# Nanobody variants against the ClpS adapter protein

The target was the bacterial ATP-dependent Clp protease adapter protein ClpS.

Target sequence: MAHETPKTGGEVLEKPKPKSKRPEMFKVVLLNDDYTTMEFVVHVLQAVFNKPAPDAYRIMMQIHVKGRGICGVYTYEIAETKVSAVHAMAQDEGFPLRATIEEA

Starting nanobody (VHH), numbered sequentially along the chain: EVQLVESGGGLVQPGGSLTLSCAASGFTFSISRMAWYRQAPGKKRELVAGINMVDATEYDDSVKGRFTISRDNAKNSVYLQMNSLRAEDTAVYYCARVLHRMSGRVDIVWGQGTLVTVSS

Modelled complex:
Amino acid sequence: MAHETPKTGGEVLEKPKPKSKRPEMFKVVLLNDDYTTMEFVVHVLQAVFNKPAPDAYRIMMQIHVKGRGICGVYTYEIAETKVSAVHAMAQDEGFPLRATIEEA
Amino acid sequence: EVQLVESGGGLVQPGGSLTLSCAASGFTFSISRMAWYRQAPGKKRELVAGINMVDATEYDDSVKGRFTISRDNAKNSVYLQMNSLRAEDTAVYYCARVLHRMSGRVDIVWGQGTLVTVSS
Repeated sequence: MAHETPKTGGEVLEKPKPKSKRPEMFKVVLLNDDYTTMEFVVHVLQAVFNKPAPDAYRIMMQIHVKGRGICGVYTYEIAETKVSAVHAMAQDEGFPLRATIEEA
Repeated sequence: EVQLVESGGGLVQPGGSLTLSCAASGFTFSISRMAWYRQAPGKKRELVAGINMVDATEYDDSVKGRFTISRDNAKNSVYLQMNSLRAEDTAVYYCARVLHRMSGRVDIVWGQGTLVTVSS
């Protein structure tokens, strides 16, 4: 008869993560909120994500209408740097604007 | 602590010109939408001209071609050049900071106004 050994106290066996594809690239996504201004979101899209004004306004409207918008696709280190820049700029202006990272 | 201080209003004859100025303080001017509104006696306050942070402008149809809005981010100032003035341009002119919240709400901060009278 096969047997299953009970867990010993306090130990949790971590499962290995599944082998991933090559996720070298990540989306940076801005999330909507009720307090950040549209003008500030456009400013962030231009200053941090280098969007020309028409693209910045289009992405800002996507965030407003759909609750979120993709700002660009980067390597993980660059995506983290851009998220940190967004949060620092928002904090300086007193806005709750949030950015997140998602696999591309 | 947002302050908008208008100047340049006065009495002018029809066909004349005036330049209104608005000095702004207490906020990051370069990333703000600015506008001029006016209110004639017994009327609602109405948009005259607006300018956004990338210098795109809009005008009420009644002033298009006669009025020009501009901004100077180095001086935290917005201007309204008014040419070919008419009696119907008589009003109190207000500088405004217009912010659009991502919720869709519009927040407006007003200056105290400057009177323009166009009369012979």

All structures were predicted, and every outcome rests on scoring those modelled interfaces, not on measurement.

## Ile31His + Leu99Asn

Ile31His + Leu99Asn was disfavored by the calculation, and the starting nanobody remained the parent sequence. In CDR1, Ile31 had rested against target Phe40 and His43; histidine hydrogen-bonded to His43 but left Phe40. In CDR3, Asn99 still met target Thr37, while binder Arg101 lost its Thr37 contact and its bond to the Tyr35 backbone. Reduced nonpolar contact may have mattered, but neither edit was isolated.

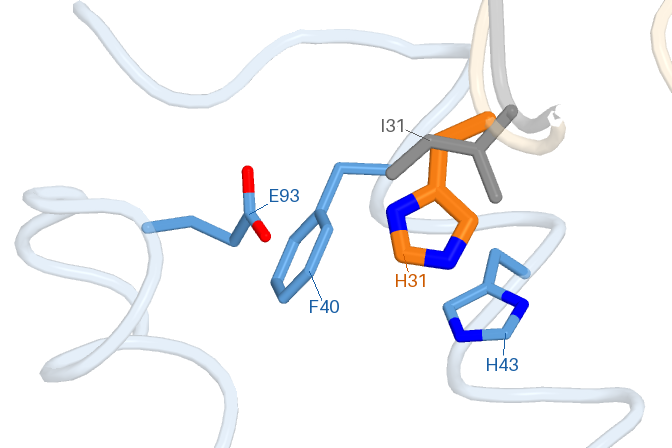
Ile31His near target Phe40, His43 and Glu93, with the old side chain in gray, the new one in orange and target residues in blue. Here and below, any dashes link polar atoms that lie close in one sampled model; the discussion ignores those that don't recur across predictions.

## Asn52Ser

Asn52Ser was superior by the score and entered the parent sequence. The CDR2 asparagine had hydrogen-bonded to target Tyr57, whereas the shorter serine found no consistent partner. Binder His100 also lost its backbone bond to target Glu39, and Arg101 its contact with target Thr37. These losses do not explain the improvement.

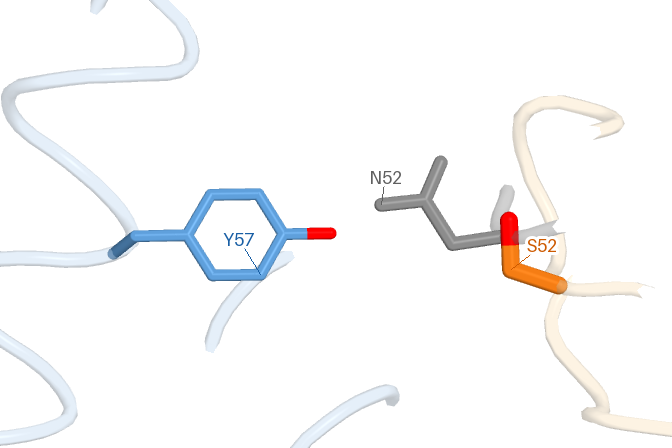
Asn52Ser beside target Tyr57.

## Leu99Ser + Met102Asn

The calculation strongly disfavored Leu99Ser + Met102Asn, and neither edit was kept. Met102 of CDR3 had nestled among target Thr36, Thr37, Met38, Val41, Met60, Ile63 and His64. Asparagine preserved the backbone bonds and added hydrogen bonds to target Asn32 and Thr36, but lost that packing, while Ser99 only grazed Thr37 and Glu39. Vacating a largely hydrophobic pocket was probably the main cost, although serine may have contributed.

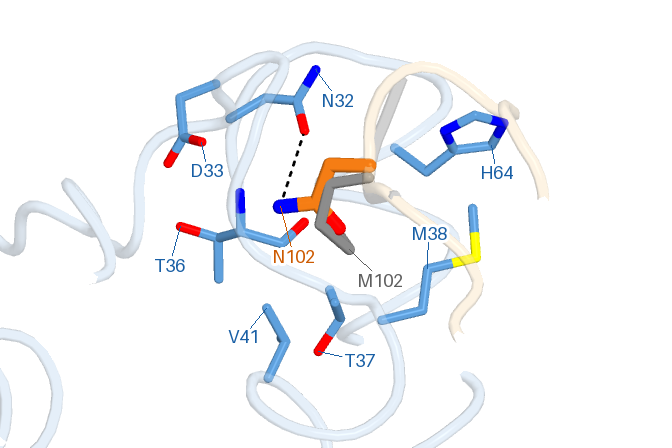
Met102Asn among target Asn32, Thr36, Met38, Val41 and His64.

## Arg101Ser

Arg101Ser was inferior by the score and was dropped. The CDR3 arginine had lain against target Tyr35 and bonded to its backbone. Serine touched both Asp34 and Tyr35 and bonded to the Asp34 backbone instead. Binder Ser103 and Arg105 gained hydrogen bonds to this loop, but His100 lost one to target Glu39 and Met53 left target Val42. The new polar contacts apparently did not offset the losses.

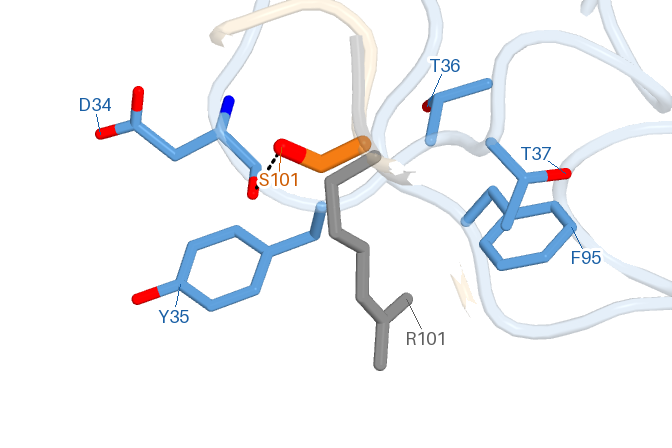
Arg101Ser with target Asp34, Tyr35, Thr37 and Phe95.

## Arg101Leu + Ser103Tyr

Arg101Leu + Ser103Tyr proved far inferior by the score, leaving the parent sequence unchanged. Leucine could not make arginine's hydrogen bond to target Tyr35 and only skimmed the surface. Ser103 had touched target Asp34, whereas tyrosine spread across Asn32, Asp33 and Asp34. A bulky ring may suit this polar, acidic loop poorly, but its effect cannot be separated from that of leucine.

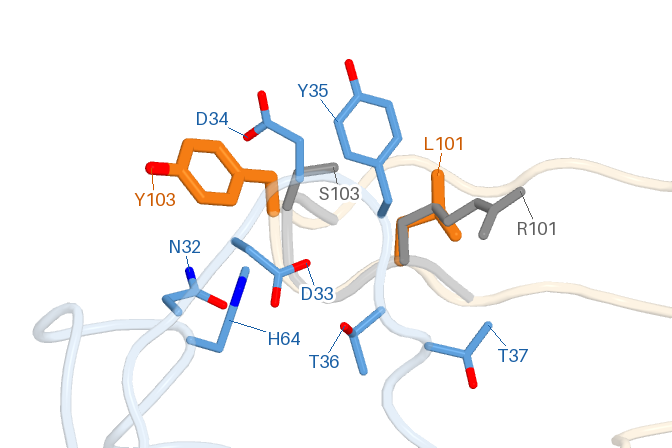
Arg101Leu + Ser103Tyr along the target loop from Asn32 to Thr37.

## Ile31Tyr + Met102His

Ile31Tyr + Met102His was heavily disfavored by the calculation and was set aside. The complex could not be modelled reliably, so the new contacts are unknown. Ile31 had met target Phe40 and His43, and Met102 had filled the pocket around target Met38, Val41 and Ile63. A rigid, polar histidine may fit there less well than flexible methionine, though the larger residue at 31 could also be responsible.

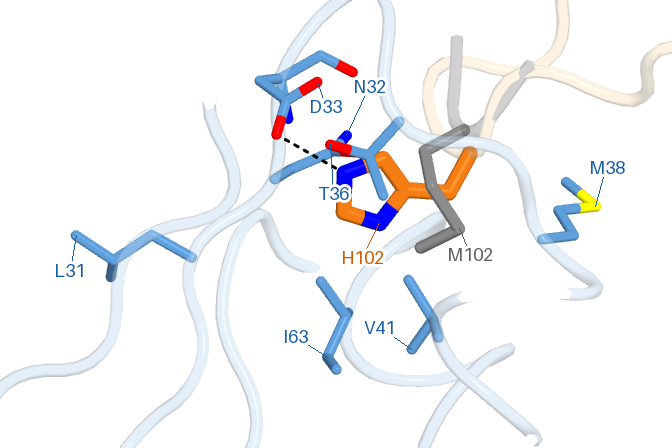
Met102His with target Asn32, Thr36, Met38, Val41 and Ile63.

## Met53Thr

Met53Thr scored about level with the parent sequence, which kept its methionine. This CDR2 side chain had reached Glu39 and Val42 on a target helix, while the shorter threonine reached only Glu39. The Val42 contact therefore seemed dispensable in this background.

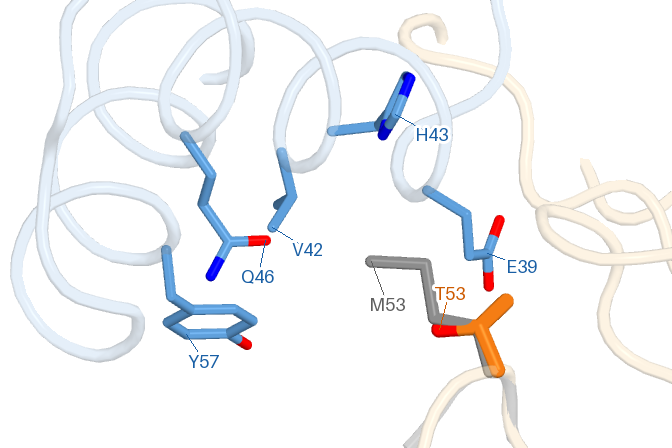
Met53Thr facing target Glu39, Val42 and His43.

## His100Phe + Ser103Gly

The calculation favored His100Phe + Ser103Gly, and both CDR3 edits were carried forward. Phenylalanine retained the packing and backbone pairing with target Met38 but gave up histidine's contacts with Glu39. Gly103 exchanged serine's contact with target Asp34 for a main-chain hydrogen bond with Asp33. A nonpolar ring plausibly suits the neighboring methionine, and glycine may ease the backbone's approach, but the credit cannot be assigned to either alone.

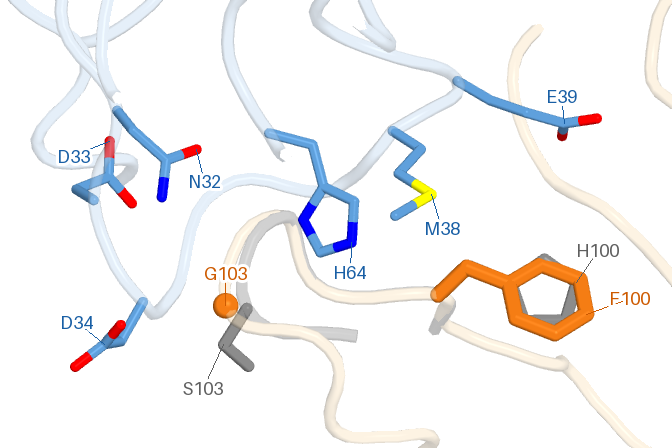
His100Phe + Ser103Gly with target Asp33, Asp34, Met38 and Glu39.

## Arg101Gly

By the score, Arg101Gly was inferior, and arginine stayed. Glycine lost both the packing and the hydrogen bond at target Tyr35. Binder Arg105 picked up contact with that tyrosine, but Phe100 no longer rested on target Met38. The side chain at 101 may therefore help seat its neighbors as well as provide contact itself.

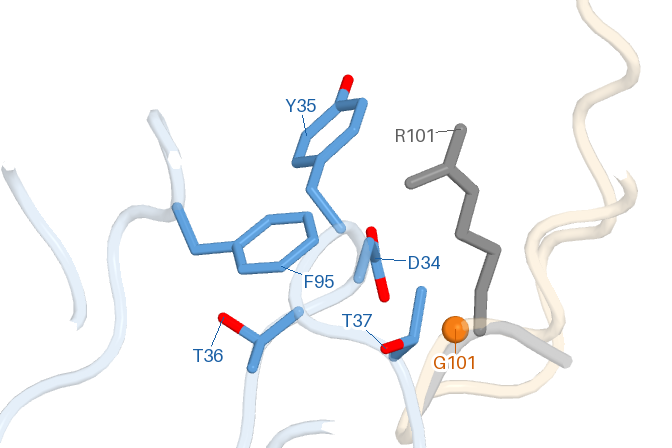
Arg101Gly near target Asp34, Tyr35 and Thr37.

## Arg33Tyr

Arg33Tyr was favored by the calculation and joined the parent sequence. Arg33 in CDR1 had formed a salt bridge and a backbone hydrogen bond with target Glu39. Tyrosine lay against that glutamate instead, and binder Val54 gained contact with target Tyr57. Salt bridges carry a desolvation cost, so close aromatic packing may have been worth more here than charge pairing.

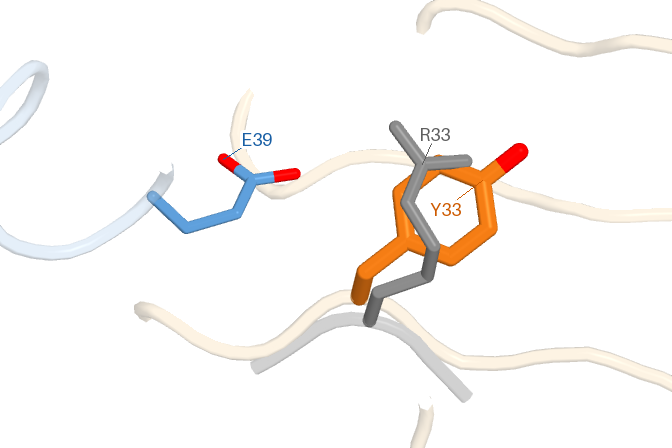
Arg33Tyr beside target Glu39.

## Leu99Val + Gly104Ala

The Leu99Val + Gly104Ala variant was inferior by the score and was not retained. Shortening Leu99 left only marginal contact with target Thr37, while position 104 in CDR3 brushed target His64 as either residue. Binder Tyr33 also lost its packing against target Glu39, and Met102 lost a backbone bond to target Asn32. Either edit could have shifted how the loop sat.

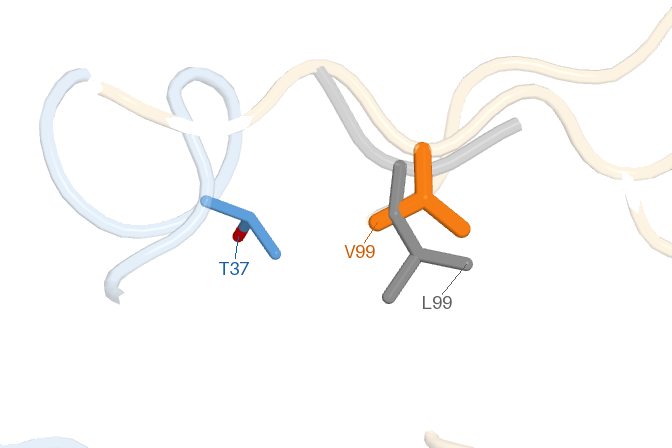
Leu99Val next to target Thr37.

## Ser52Asp + Phe100Gly

Ser52Asp + Phe100Gly was strongly disfavored by the calculation and was discarded. Gly100 kept the backbone pairing with target Met38 but had no ring to cover it, and Asp52 lacked even serine's faint contacts. Binder Arg97 gained a salt bridge with target Glu39, yet in CDR1, Thr28, Ile31 and Tyr33 lost contacts with target Glu93, Phe40 and Glu39, respectively. Removing the ring and adding a negative charge near Glu39 are both plausible causes.

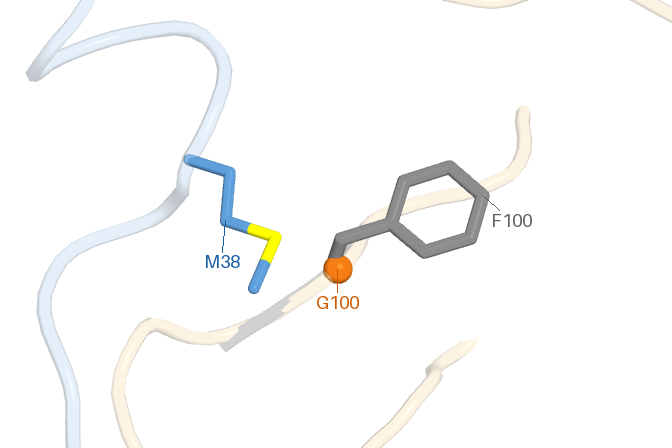
Phe100Gly beside target Met38.

## Ser52Asn + Met53Ile

Ser52Asn + Met53Ile was superior by the score and became the parent sequence. Asn52 restored the hydrogen bond to target Tyr57, and Ile53 covered target Glu39, Val42 and His43, as methionine had in this background. Binder Val54 moved from target Tyr57 to Ala53, and Ile31 gained contact with target Glu93. Because removing Asn52 had earlier been favored, either its value depended on its surroundings or the more rigid isoleucine supplied the gain.

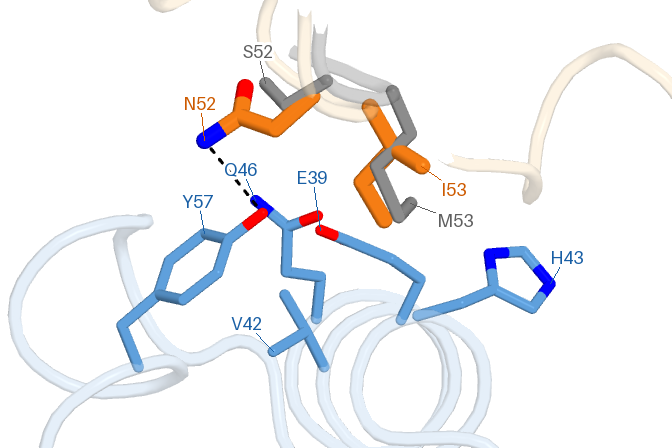
Ser52Asn + Met53Ile with target Glu39, Val42, His43 and Tyr57.

## Arg101Ile

The calculation barely distinguished Arg101Ile from the parent sequence, so arginine was retained. Isoleucine lost the hydrogen bond to the target Tyr35 backbone but packed against Asp34 and Tyr35. Together with the serine and glycine results, this suggests that a substantial side chain seated on Tyr35 mattered more than charge. Leucine, tried only alongside Ser103Tyr, had not settled there.

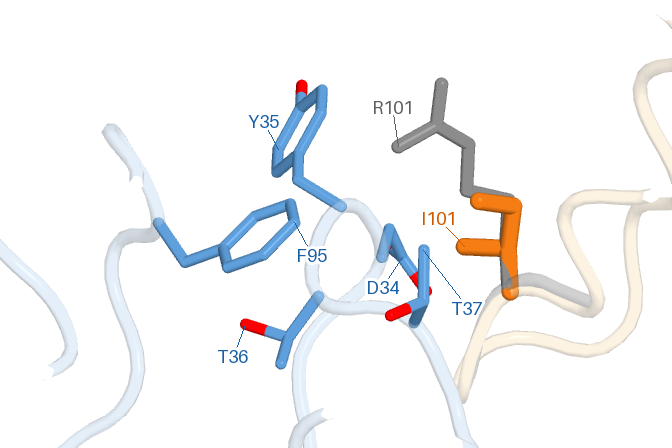
Arg101Ile with target Asp34, Tyr35 and Phe95.

## Phe100Tyr

Phe100Tyr left the score essentially unchanged and was not adopted. Both rings lay against target Met38, and both residues paired with its backbone. The added hydroxyl gained no target partner, consistent with the ring being the useful feature.

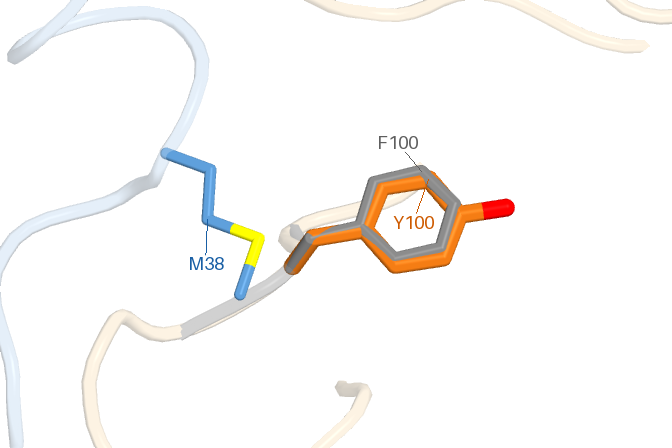
Phe100Tyr next to target Met38.

## Gly103Ala

Gly103Ala was neutral by the score, and the parent sequence kept glycine. Alanine preserved the main-chain bond with target Asp33 and added contact with Asp34. There appeared to be room for a methyl group, so glycine's unusual flexibility was probably not required.

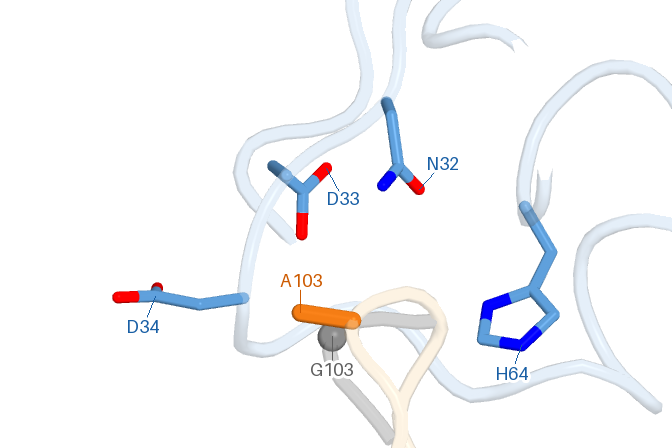
Gly103Ala near target Asn32, Asp33, Asp34 and His64.

## Asn52Asp + Gly104Ala

The calculation disfavored Asn52Asp + Gly104Ala, and the parent sequence stood. Aspartate kept the hydrogen bond to target Tyr57, and Ala104, like glycine, scarcely reached target His64. Binder Met102 lost its backbone bond to target Asn32, as in the other variant containing Gly104Ala. That recurrence suggests that alanine disturbed the loop, although repulsion between Asp52 and target Glu39 is also possible.

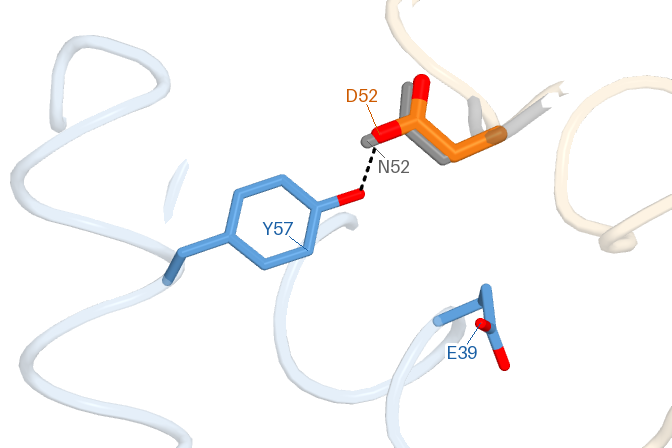
Asn52Asp with target Glu39 and Tyr57.

## Arg33Tyr + Met53Ile + His100Phe + Ser103Gly

The best design overall carried these four edits, with position 52 back at its original asparagine. It was far superior to the starting nanobody by the score, and its interface was predicted with confidence.

Final sequence: EVQLVESGGGLVQPGGSLTLSCAASGFTFSISYMAWYRQAPGKKRELVAGINIVDATEYDDSVKGRFTISRDNAKNSVYLQMNSLRAEDTAVYYCARVLFRMGGRVDIVWGQGTLVTVSS

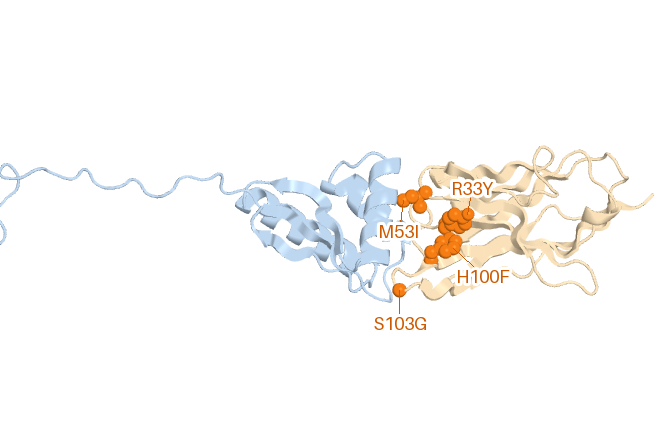
The whole final complex, with ClpS in pale blue, the nanobody in pale orange and side chains that differ from the start as orange spheres.

## What the predictions favor against ClpS

The predictions favored a CDR3 that placed Met102 in the pocket lined by target Met38, Val41, Met60, Ile63 and His64. Main-chain bonds from binder positions 100, 102 and 103 to target Met38, Thr36 and Asp33 framed this anchor. Around it, the preferred binder residues were leucine at 99, phenylalanine or tyrosine at 100, arginine or isoleucine at 101, glycine or alanine at 103, and glycine at 104.

On the target helices, the favored design set Ile31 against Phe40 and His43, Tyr33 against Glu39, and Ile53 across Glu39, Val42 and His43, although position 53 had tolerated threonine. Binder Thr28 and Asn52 supplied hydrogen bonds to target Glu93 and Tyr57, the latter bond being of uncertain value.

The calculations argued most directly against very small residues at 101. On the evidence of paired edits only, they also argued against polar replacements for Met102, smaller or polar residues at 99, loss of the ring at 100, tyrosine at 103, alanine at 104, aromatic residues at 31 and aspartate at 52. Extra hydrogen bonds generally did not rescue predicted binding where close nonpolar packing had been lost.